# Lecture notes: building a binder for a nucleotidyltransferase family protein

The target is a nucleotidyltransferase family protein from the Terrabacteria group; the sequence shown may be one domain of it.

Target sequence: MSGLPDLRSILDPIPWAVVGAMAARYYMPERATLDLDIAIHAGDGPEVRRRLREAGFQYEGELVIPGSSWISPEGVPLDVLELHDPWAEEALEAAQGNRDEAGFPILPMSYLILMKFEAGRLQSLADIARMLGQATPEQFQVVRDLFQRYRPADLGDLESLWLLGRMERMGPGEGTP

Starting binder, 77 residues: MATIDEILDIVIRAYKLIVRYLSEDDFSEEILEGIKSARAVIEKLKEKPEDGDYDIDDLIEAMRLIMRILELAEKKR

In silico complex, binder last:
Amino acid sequence: MSGLPDLRSILDPIPWAVVGAMAARYYMPERATLDLDIAIHAGDGPEVRRRLREAGFQYEGELVIPGSSWISPEGVPLDVLELHDPWAEEALEAAQGNRDEAGFPILPMSYLILMKFEAGRLQSLADIARMLGQATPEQFQVVRDLFQRYRPADLGDLESLWLLGRMERMGPGEGTP
Amino acid sequence: MATIDEILDIVIRAYKLIVRYLSEDDFSEEILEGIKSARAVIEKLKEKPEDGDYDIDDLIEAMRLIMRILELAEKKR
Repeated sequence: MSGLPDLRSILDPIPWAVVGAMAARYYMPERATLDLDIAIHAGDGPEVRRRLREAGFQYEGELVIPGSSWISPEGVPLDVLELHDPWAEEALEAAQGNRDEAGFPILPMSYLILMKFEAGRLQSLADIARMLGQATPEQFQVVRDLFQRYRPADLGDLESLWLLGRMERMGPGEGTP
Repeated sequence: MATIDEILDIVIRAYKLIVRYLSEDDFSEEILEGIKSARAVIEKLKEKPEDGDYDIDDLIEAMRLIMRILELAEKKR
């Protein structure tokens, strides 16, 4: 967190959320990363880009998915994902009540898992399994309900990743329930 | 809760998901060898005799190989 740009003062009250590796780190153990990824609703794209430019961010180009890449005045890379999904607005609103110690809104675990599953990359499956392995039954049920709504055909795959994540925790030293 | 047969089905499903999500960006000697090894153990498990003991060590090995593939993919990125 030290050395990160003050995105709250730049972006608030526009709904935004930390996503990617930093958000995954919030929900699971992993090594530190310097990558800063945030998400906004696609409709806020032009205003967010204007605010970043006015705050001294250097535009680096378009992402391969909807969004843009920037470098902060402090030299920190920032990717801004512009969400078009039907769940984007609800996810970003929920993130406003889900903040880390620095006050940064973090995408709720259920939507983060949905995003990572949609990304379709093998590394994302590892993140999903580990987040699910840390999840309570209630947290997993929230994820399952979200998949039932938006990706019902993928429920079986989600459950397989959940079991793999739990098995990793139950390996040689299965802990107390 | 889950029987050994149910756990095997879940492991097979997870293996198939990994193969479906494999892309050229994931190609490494270690990942591809891991996939071949996991497939071999899973096929061995599918051939278990109906009246014989289930080889739990092979099931555990299949799970460990699948998790190693995921770990390799995470570290590569």

Every structure and every outcome below is a computational prediction; nothing has been measured in the laboratory.

## Round 1: Y21R and R77S

Assessed together, Y21R and R77S are predicted to outperform the starting design by a plain margin, so both carry forward into the reference. The starting binder has no reliable modelled placement, so its old contacts cannot be read. In the new model, Arg21 on helix 1 hydrogen-bonds to the backbone of target Phe117 and lies against target Gly120, Leu122 and Leu125. Ser77, in the C-terminal loop, touches target Gln123. Arginine plausibly suits its site by pairing a polar tip with a long chain, but the two changes are not separated.

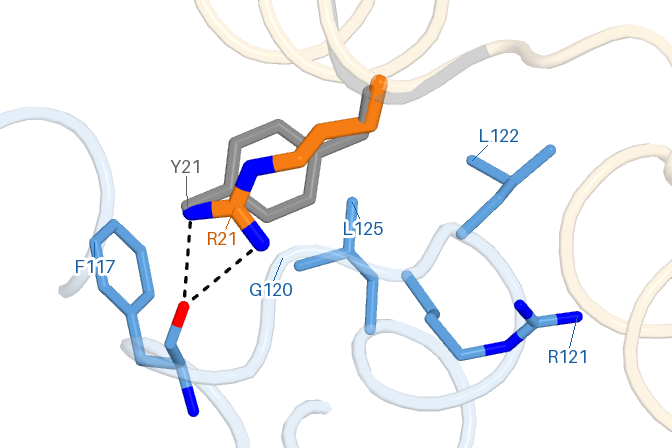
Close-up of Y21R, with the old side chain in gray, the new one in orange and target residues Phe117, Gly120, Arg121, Leu122 and Leu125 in blue. Each close-up shows one of several predicted models, with close polar atoms joined by dashes; the discussion ignores those that don't recur across predictions.

## Round 2: R21S, D26N and I66R

Should R21S, D26N and I66R be made, recognition of the target is predicted to deteriorate badly. The reference stays as it was. There, Arg21 holds the Phe117 backbone, Asp26 in the loop after helix 1 touches target Leu122, and Ile66 on helix 3 rests on target Leu164. The variant has no dependable placement, so none of these contacts can be traced. A likely contributor is I66R, which sets a charge where an oily side chain met a leucine, though the blame cannot be divided.

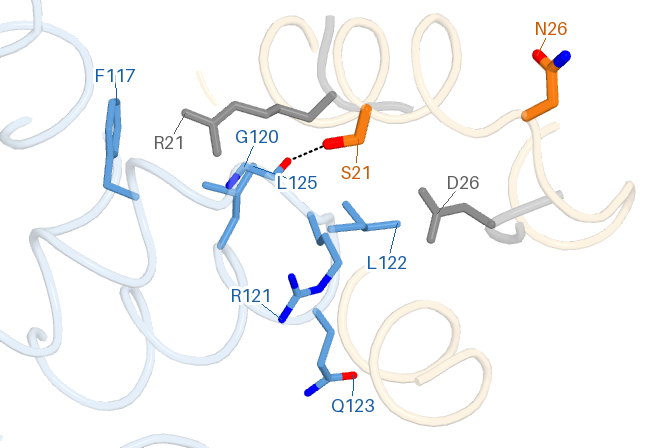
Close-up of R21S and D26N, with target residues Phe117, Gly120, Arg121, Leu122, Gln123 and Leu125.

## Round 3: L70V

What L70V produces, where the target is concerned, is much weaker predicted binding, and the reference keeps Leu70. This helix 3 residue sits against target Leu122, Leu125 and Ala126, an oily patch. Valine is also oily but shorter, so it may fill the patch less well. The variant's placement is too uncertain to show which contacts survive.

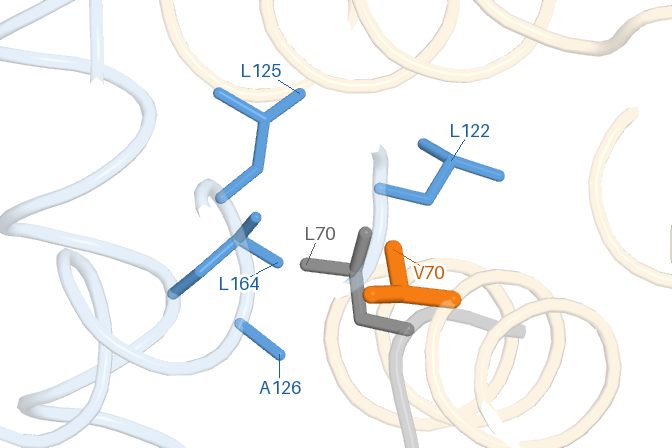
Close-up of L70V, with target residues Leu122, Leu125, Ala126 and Leu164.

## Round 4: I60Y

Tried alone, I60Y gives a plain rise in binding to the target, per the model, and Tyr60 joins the reference. At the start of helix 3, Ile60 has no lasting contact with the target, while Tyr60 lies against target Met167. The larger aromatic side chain probably reaches a surface that isoleucine misses. Binder Arg64 gives up its contact with target Pro172, a loss the gain seems to outweigh.

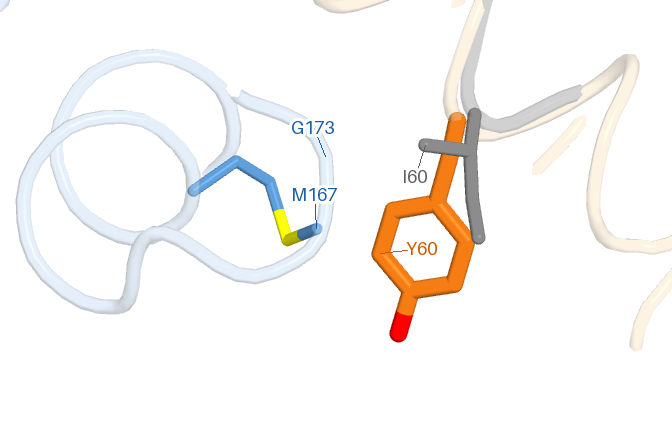
Close-up of I60Y, with target residues Met167 and Gly173.

## Round 5: I18R, E71V and A73I

Assessed as a set, I18R, E71V and A73I are predicted to underperform the reference by a wide margin, and none is kept. In the reference, Ile18 on helix 1 and Ala73 on helix 3 both touch target Leu122, while Glu71 sits near target Glu168, a like charge. The variant has no trustworthy placement. I18R may hurt by bringing a charge to an oily contact, but the three changes cannot be told apart.

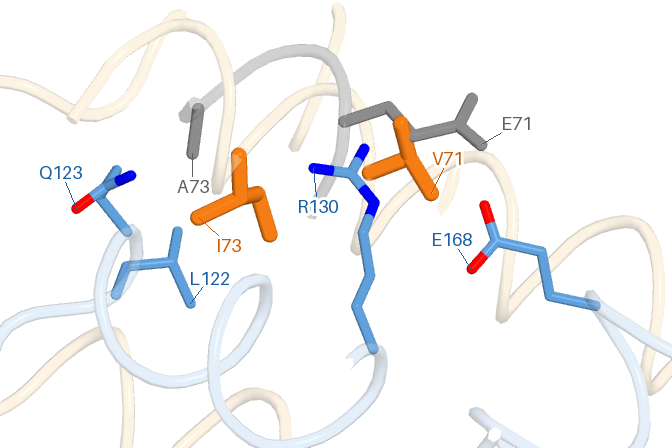
Close-up of E71V and A73I, the variant laid onto the earlier design's pose, with target residues Leu122, Gln123, Arg130 and Glu168.

## Round 6: R13N

Should R13N be made, recognition of the target is predicted to improve plainly, and the reference takes up Asn13. Arg13, on helix 1, rests against target Gly156 and Asp157. Asn13 instead hydrogen-bonds to the backbone of Gly156 and to Asp157 and Ser160. A compact, polar side chain appears to fit this polar corner better than a long charged one, even with an acidic residue nearby.

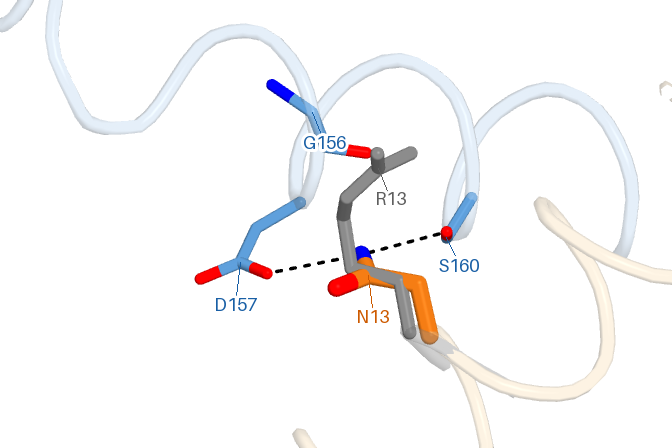
Close-up of R13N, with target residues Gly156, Asp157 and Ser160.

## Round 7: A14G

What A14G produces, where the target is concerned, is far weaker binding, according to the prediction. The reference keeps Ala14, whose backbone hydrogen-bonds to target Ser160 and whose side chain touches target Leu164. Gly14 only grazes Ser160. Glycine has no side chain to offer Leu164 and tends to loosen a helix, which may explain the fall.

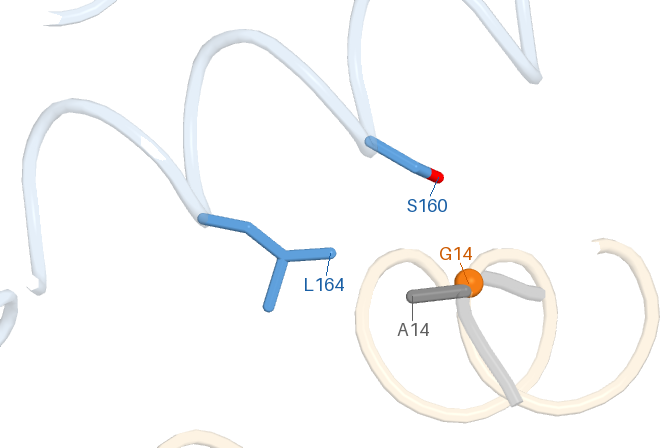
Close-up of A14G, with target residues Ser160 and Leu164.

## Round 8: I10H, R21T and A73Y

Tried together, I10H, R21T and A73Y make binding drop sharply, per the model, and the reference is unchanged. Ile10 on helix 1 touches target Ser160 and Leu163 and makes a backbone hydrogen bond to Ser160. His10 keeps both neighbors, adds Glu159 and bonds to Ser160 through its side chain. Thr21 still touches Leu122 and Leu125 but loses the hydrogen bond to Phe117, and Tyr73 adds Gln123 to its Leu122 contact. The shorter, uncharged threonine may be one cause, but so many surviving contacts do not explain so large a fall.

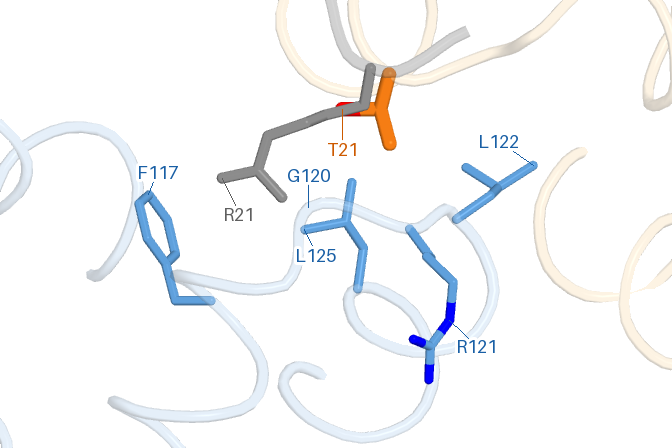
Close-up of R21T, with target residues Phe117, Gly120, Arg121, Leu122 and Leu125.

## Round 9: L70F

Assessed alone, L70F is predicted to underperform the reference by a wide margin, and Leu70 remains. Yet Phe70 keeps all three of leucine's contacts, on target Leu122, Leu125 and Ala126, and adds target Leu161 and Leu164. Elsewhere, binder Asp25 gains a salt bridge with target Arg121, while Met67 loses target Ala129. The contacts do not explain this result; the bulkier ring may crowd the helices, but that is only a guess.

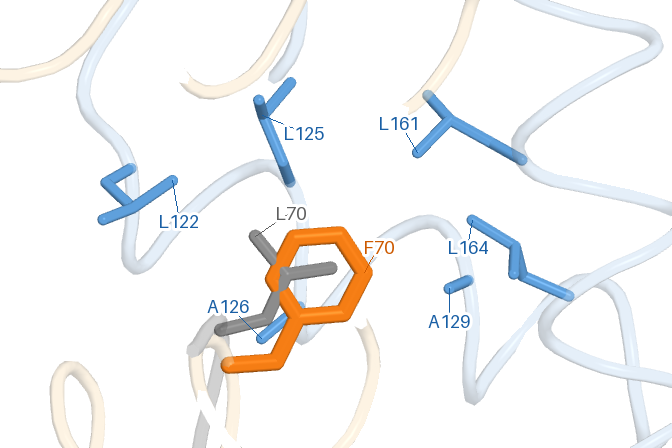
Close-up of L70F, with target residues Leu122, Leu125, Ala126, Ala129, Leu161 and Leu164.

## Round 10: R21M, D26S and E71N

Should R21M, D26S and E71N be made, recognition of the target is predicted to deteriorate greatly, so the reference stands. Met21 still lies against Phe117, Gly120, Leu122 and Leu125, but the hydrogen bond to the Phe117 backbone is gone. Ser26 keeps the Leu122 contact, and Asn71 gains hydrogen bonds to target Arg130 and Glu168. The loss of arginine's polar group is a plausible cause, unproven because three changes arrive together.

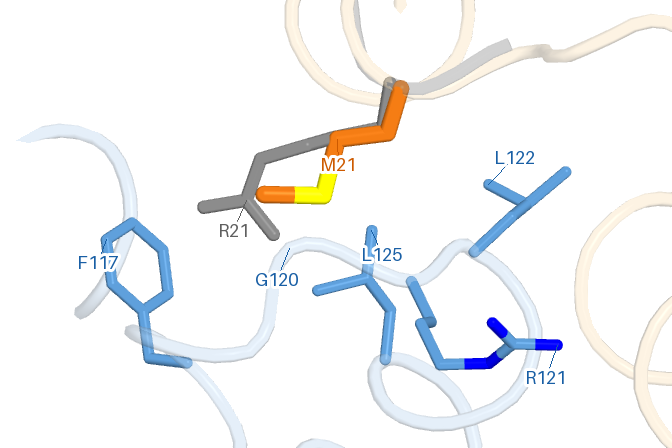
Close-up of R21M, with target residues Phe117, Gly120, Arg121, Leu122 and Leu125.

## Round 11: A2L, I10L and L22A

What A2L, I10L and L22A produce, where the target is concerned, is plainly tighter predicted binding, and all three enter the reference. Near the N-terminus, Ala2 has no lasting contact, while Leu2 lies on target Trp162. Leu10 keeps isoleucine's contacts, including the backbone hydrogen bond to Ser160, and adds Glu159. Residue 22, in a loop, only brushes Leu122 before and after. The new oily contact on tryptophan may help, but the gain belongs to the set.

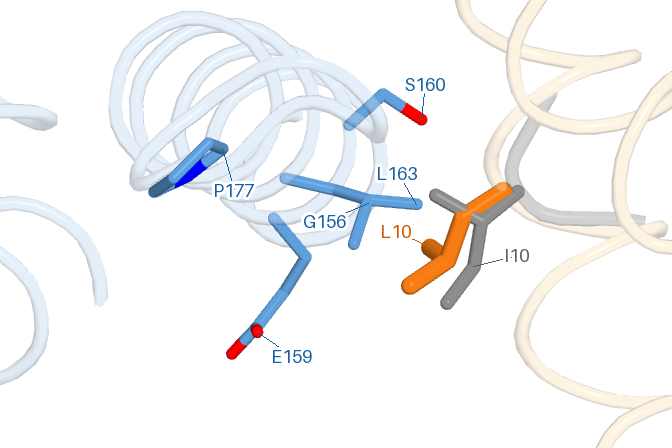
Close-up of I10L, with target residues Gly156, Glu159, Ser160, Leu163 and Pro177.

## Round 12: I7Q, M63A and R64L

Tried together, I7Q, M63A and R64L leave binding about steady, per the model, and the reference is retained. Gln7 on helix 1 touches target Leu163 and Met167, where Ile7 merely skims Leu163. On helix 3, the smaller Ala63 keeps Met167 but loses Leu163 and Leu164, while Leu64 newly meets target Glu168. Gains and losses may cancel, though the set cannot show how much each change matters.

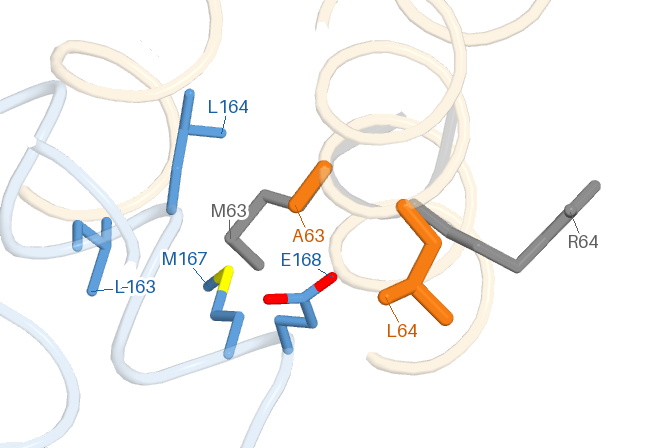
Close-up of M63A and R64L, with target residues Leu163, Leu164, Met167 and Glu168.

## Round 13: L10V

Assessed alone, L10V is predicted to underperform the reference by a wide margin, and Leu10 stays. Val10 still touches Ser160 and Leu163 but loses Glu159 and the backbone hydrogen bond to Ser160. Nearby, Leu2 leaves Trp162 for Leu163, and Asn13 loses its bond to the Gly156 backbone. Valine's shorter side chain probably anchors this stretch of helix 1 less well.

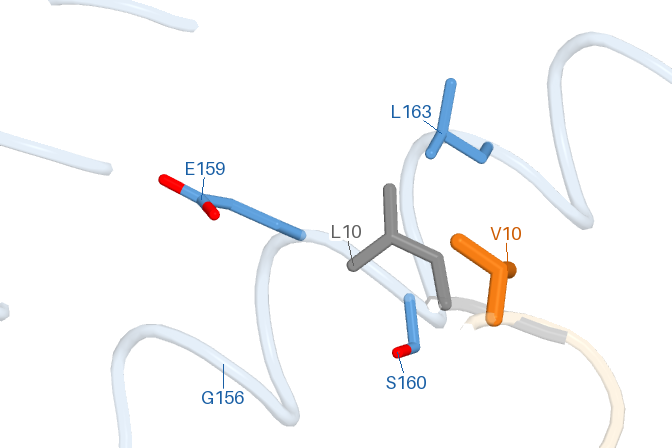
Close-up of L10V, with target residues Gly156, Glu159, Ser160 and Leu163.

## Round 14: N13Y

Should N13Y be made, recognition of the target is predicted to deteriorate severely, so Asn13 is kept. Tyr13 rests on Gly156 but makes none of asparagine's hydrogen bonds to Gly156, Asp157 and Ser160. Leu10 also loses its backbone bond to Ser160. The large aromatic ring is probably too bulky for this polar corner.

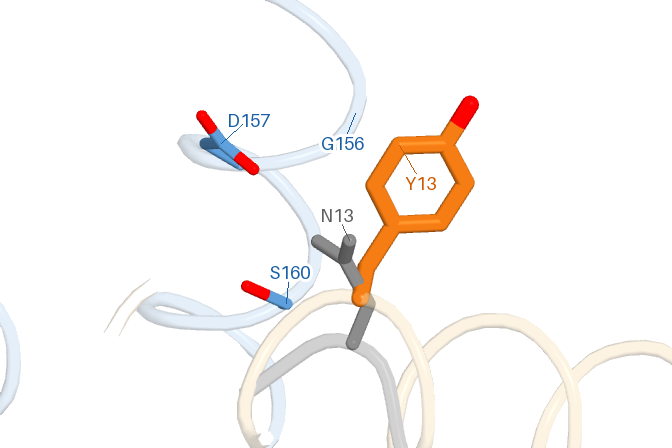
Close-up of N13Y, with target residues Gly156, Asp157 and Ser160.

## Round 15: M1S, A14G and P49L

What M1S, A14G and P49L produce, where the target is concerned, is much weaker binding, as modelled, and the reference holds. Residues 1 and 49, both in loops, have no lasting target contact before or after. Gly14 gains a backbone hydrogen bond to Ser160 but loses Leu164, and contacts made by Leu2, Arg21 and Asp26 also disappear. The missing alanine side chain is a reasonable suspect, though not an isolated one.

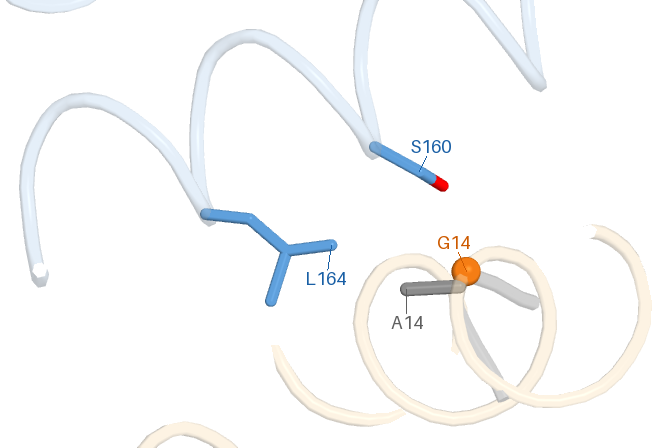
Close-up of A14G, with target residues Ser160 and Leu164.

## Round 16: I66L, L70V and E74K

Tried together, I66L, L70V and E74K make binding rise plainly, per the model, and all three join the reference. Glu74, late in helix 3, pairs with target Arg130 but sits near the like charge of Asp127. Lys74 forms salt bridges with target Glu30 and Asp127, and now Arg130 is the like-charged neighbor. Val70 keeps leucine's three contacts, while Leu66 only skims Leu164. Lysine's attraction to two acidic residues may drive the gain, but the set does not prove it.

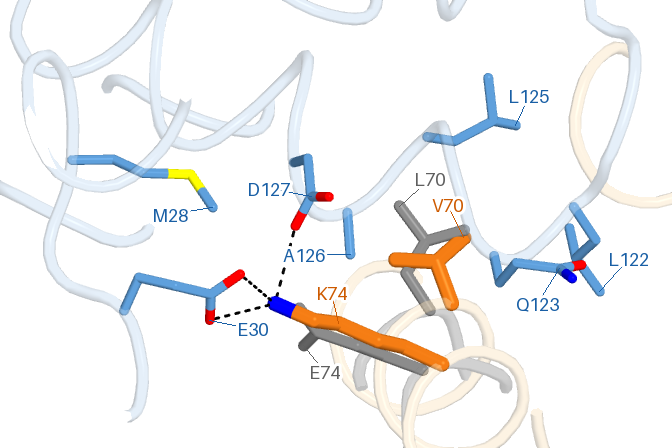
Close-up of E74K and L70V, with target residues Met28, Glu30, Leu122, Gln123, Leu125, Ala126 and Asp127.

## Round 17: E71Q

Assessed alone, E71Q is predicted to perform about like the reference, which keeps Glu71. Glu71 forms a salt bridge with target Arg130; Gln71 gives that up and hydrogen-bonds to target Glu168. One polar interaction replaces another, which may be why little changes.

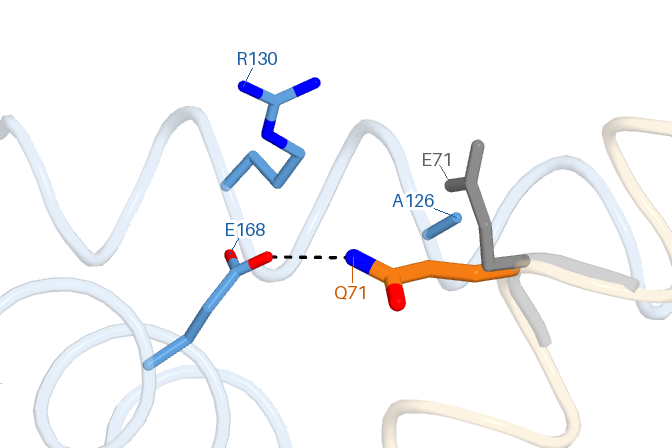
Close-up of E71Q, with target residues Ala126, Arg130 and Glu168.

## Round 18: N13H, I18M and M63E

Should N13H, I18M and M63E be made, recognition of the target is predicted to deteriorate drastically, and the reference is unchanged. The binder shifts on the target, and all three new side chains lack lasting contacts. Asn13's hydrogen bonds, Ile18's contact with Leu122 and Met63's contacts with Leu163, Leu164 and Met167 all vanish. A negative charge at position 63 suits that oily patch poorly, a likely but unisolated cause.

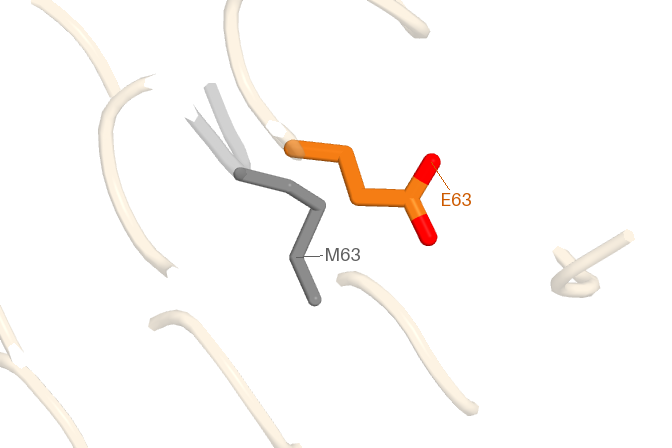
Close-up of M63E, the old binder laid onto the new pose; no target residue is close enough to be drawn.

## The final design

The best design overall is the reference set in round 16, predicted to bind far better than the starting binder.

Final binder sequence: MLTIDEILDLVINAYKLIVRRASEDDFSEEILEGIKSARAVIEKLKEKPEDGDYDIDDLYEAMRLLMRIVELAKKKS

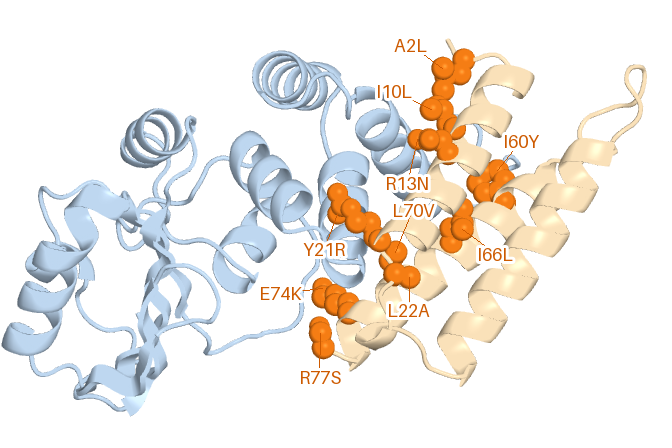
The whole final complex, with the target in pale blue, the binder in pale orange and the side chains that differ from the start as orange spheres.

## What this target wants from a binder

The predictions favor a binder that lays helices 1 and 3 across the target's helical surface, with oily side chains at the center and polar ones at chosen edges.

On helix 1, position 10 favors leucine over valine, and position 14 favors alanine over glycine. Position 13 wants a small hydrogen-bonding side chain: asparagine beats both arginine and tyrosine when each is compared alone. Arginine looks best at position 21, since serine, threonine and methionine appear only in losing sets, but always alongside other changes. Isoleucine at 18 seems worth keeping on similarly mixed evidence.

On helix 3, tyrosine at 60 is clearly favored over isoleucine. Position 70 needs an oily side chain of moderate size. Phenylalanine fares badly there, and valine fails alone yet is accepted alongside I66L and E74K, so context matters. Position 63 tolerates alanine within a neutral set, but glutamate appears in a steep loss. Lysine at 74 probably benefits from target Glu30 and Asp127, while position 71 accepts glutamate or glutamine about equally. Leucine at position 2, near Trp162, is promising but untested alone.

The predictions advise against charges facing the target's leucines, bulk at position 13 and glycine within helix 1. They also warn against counting contacts: L70F gains several and still fares far worse.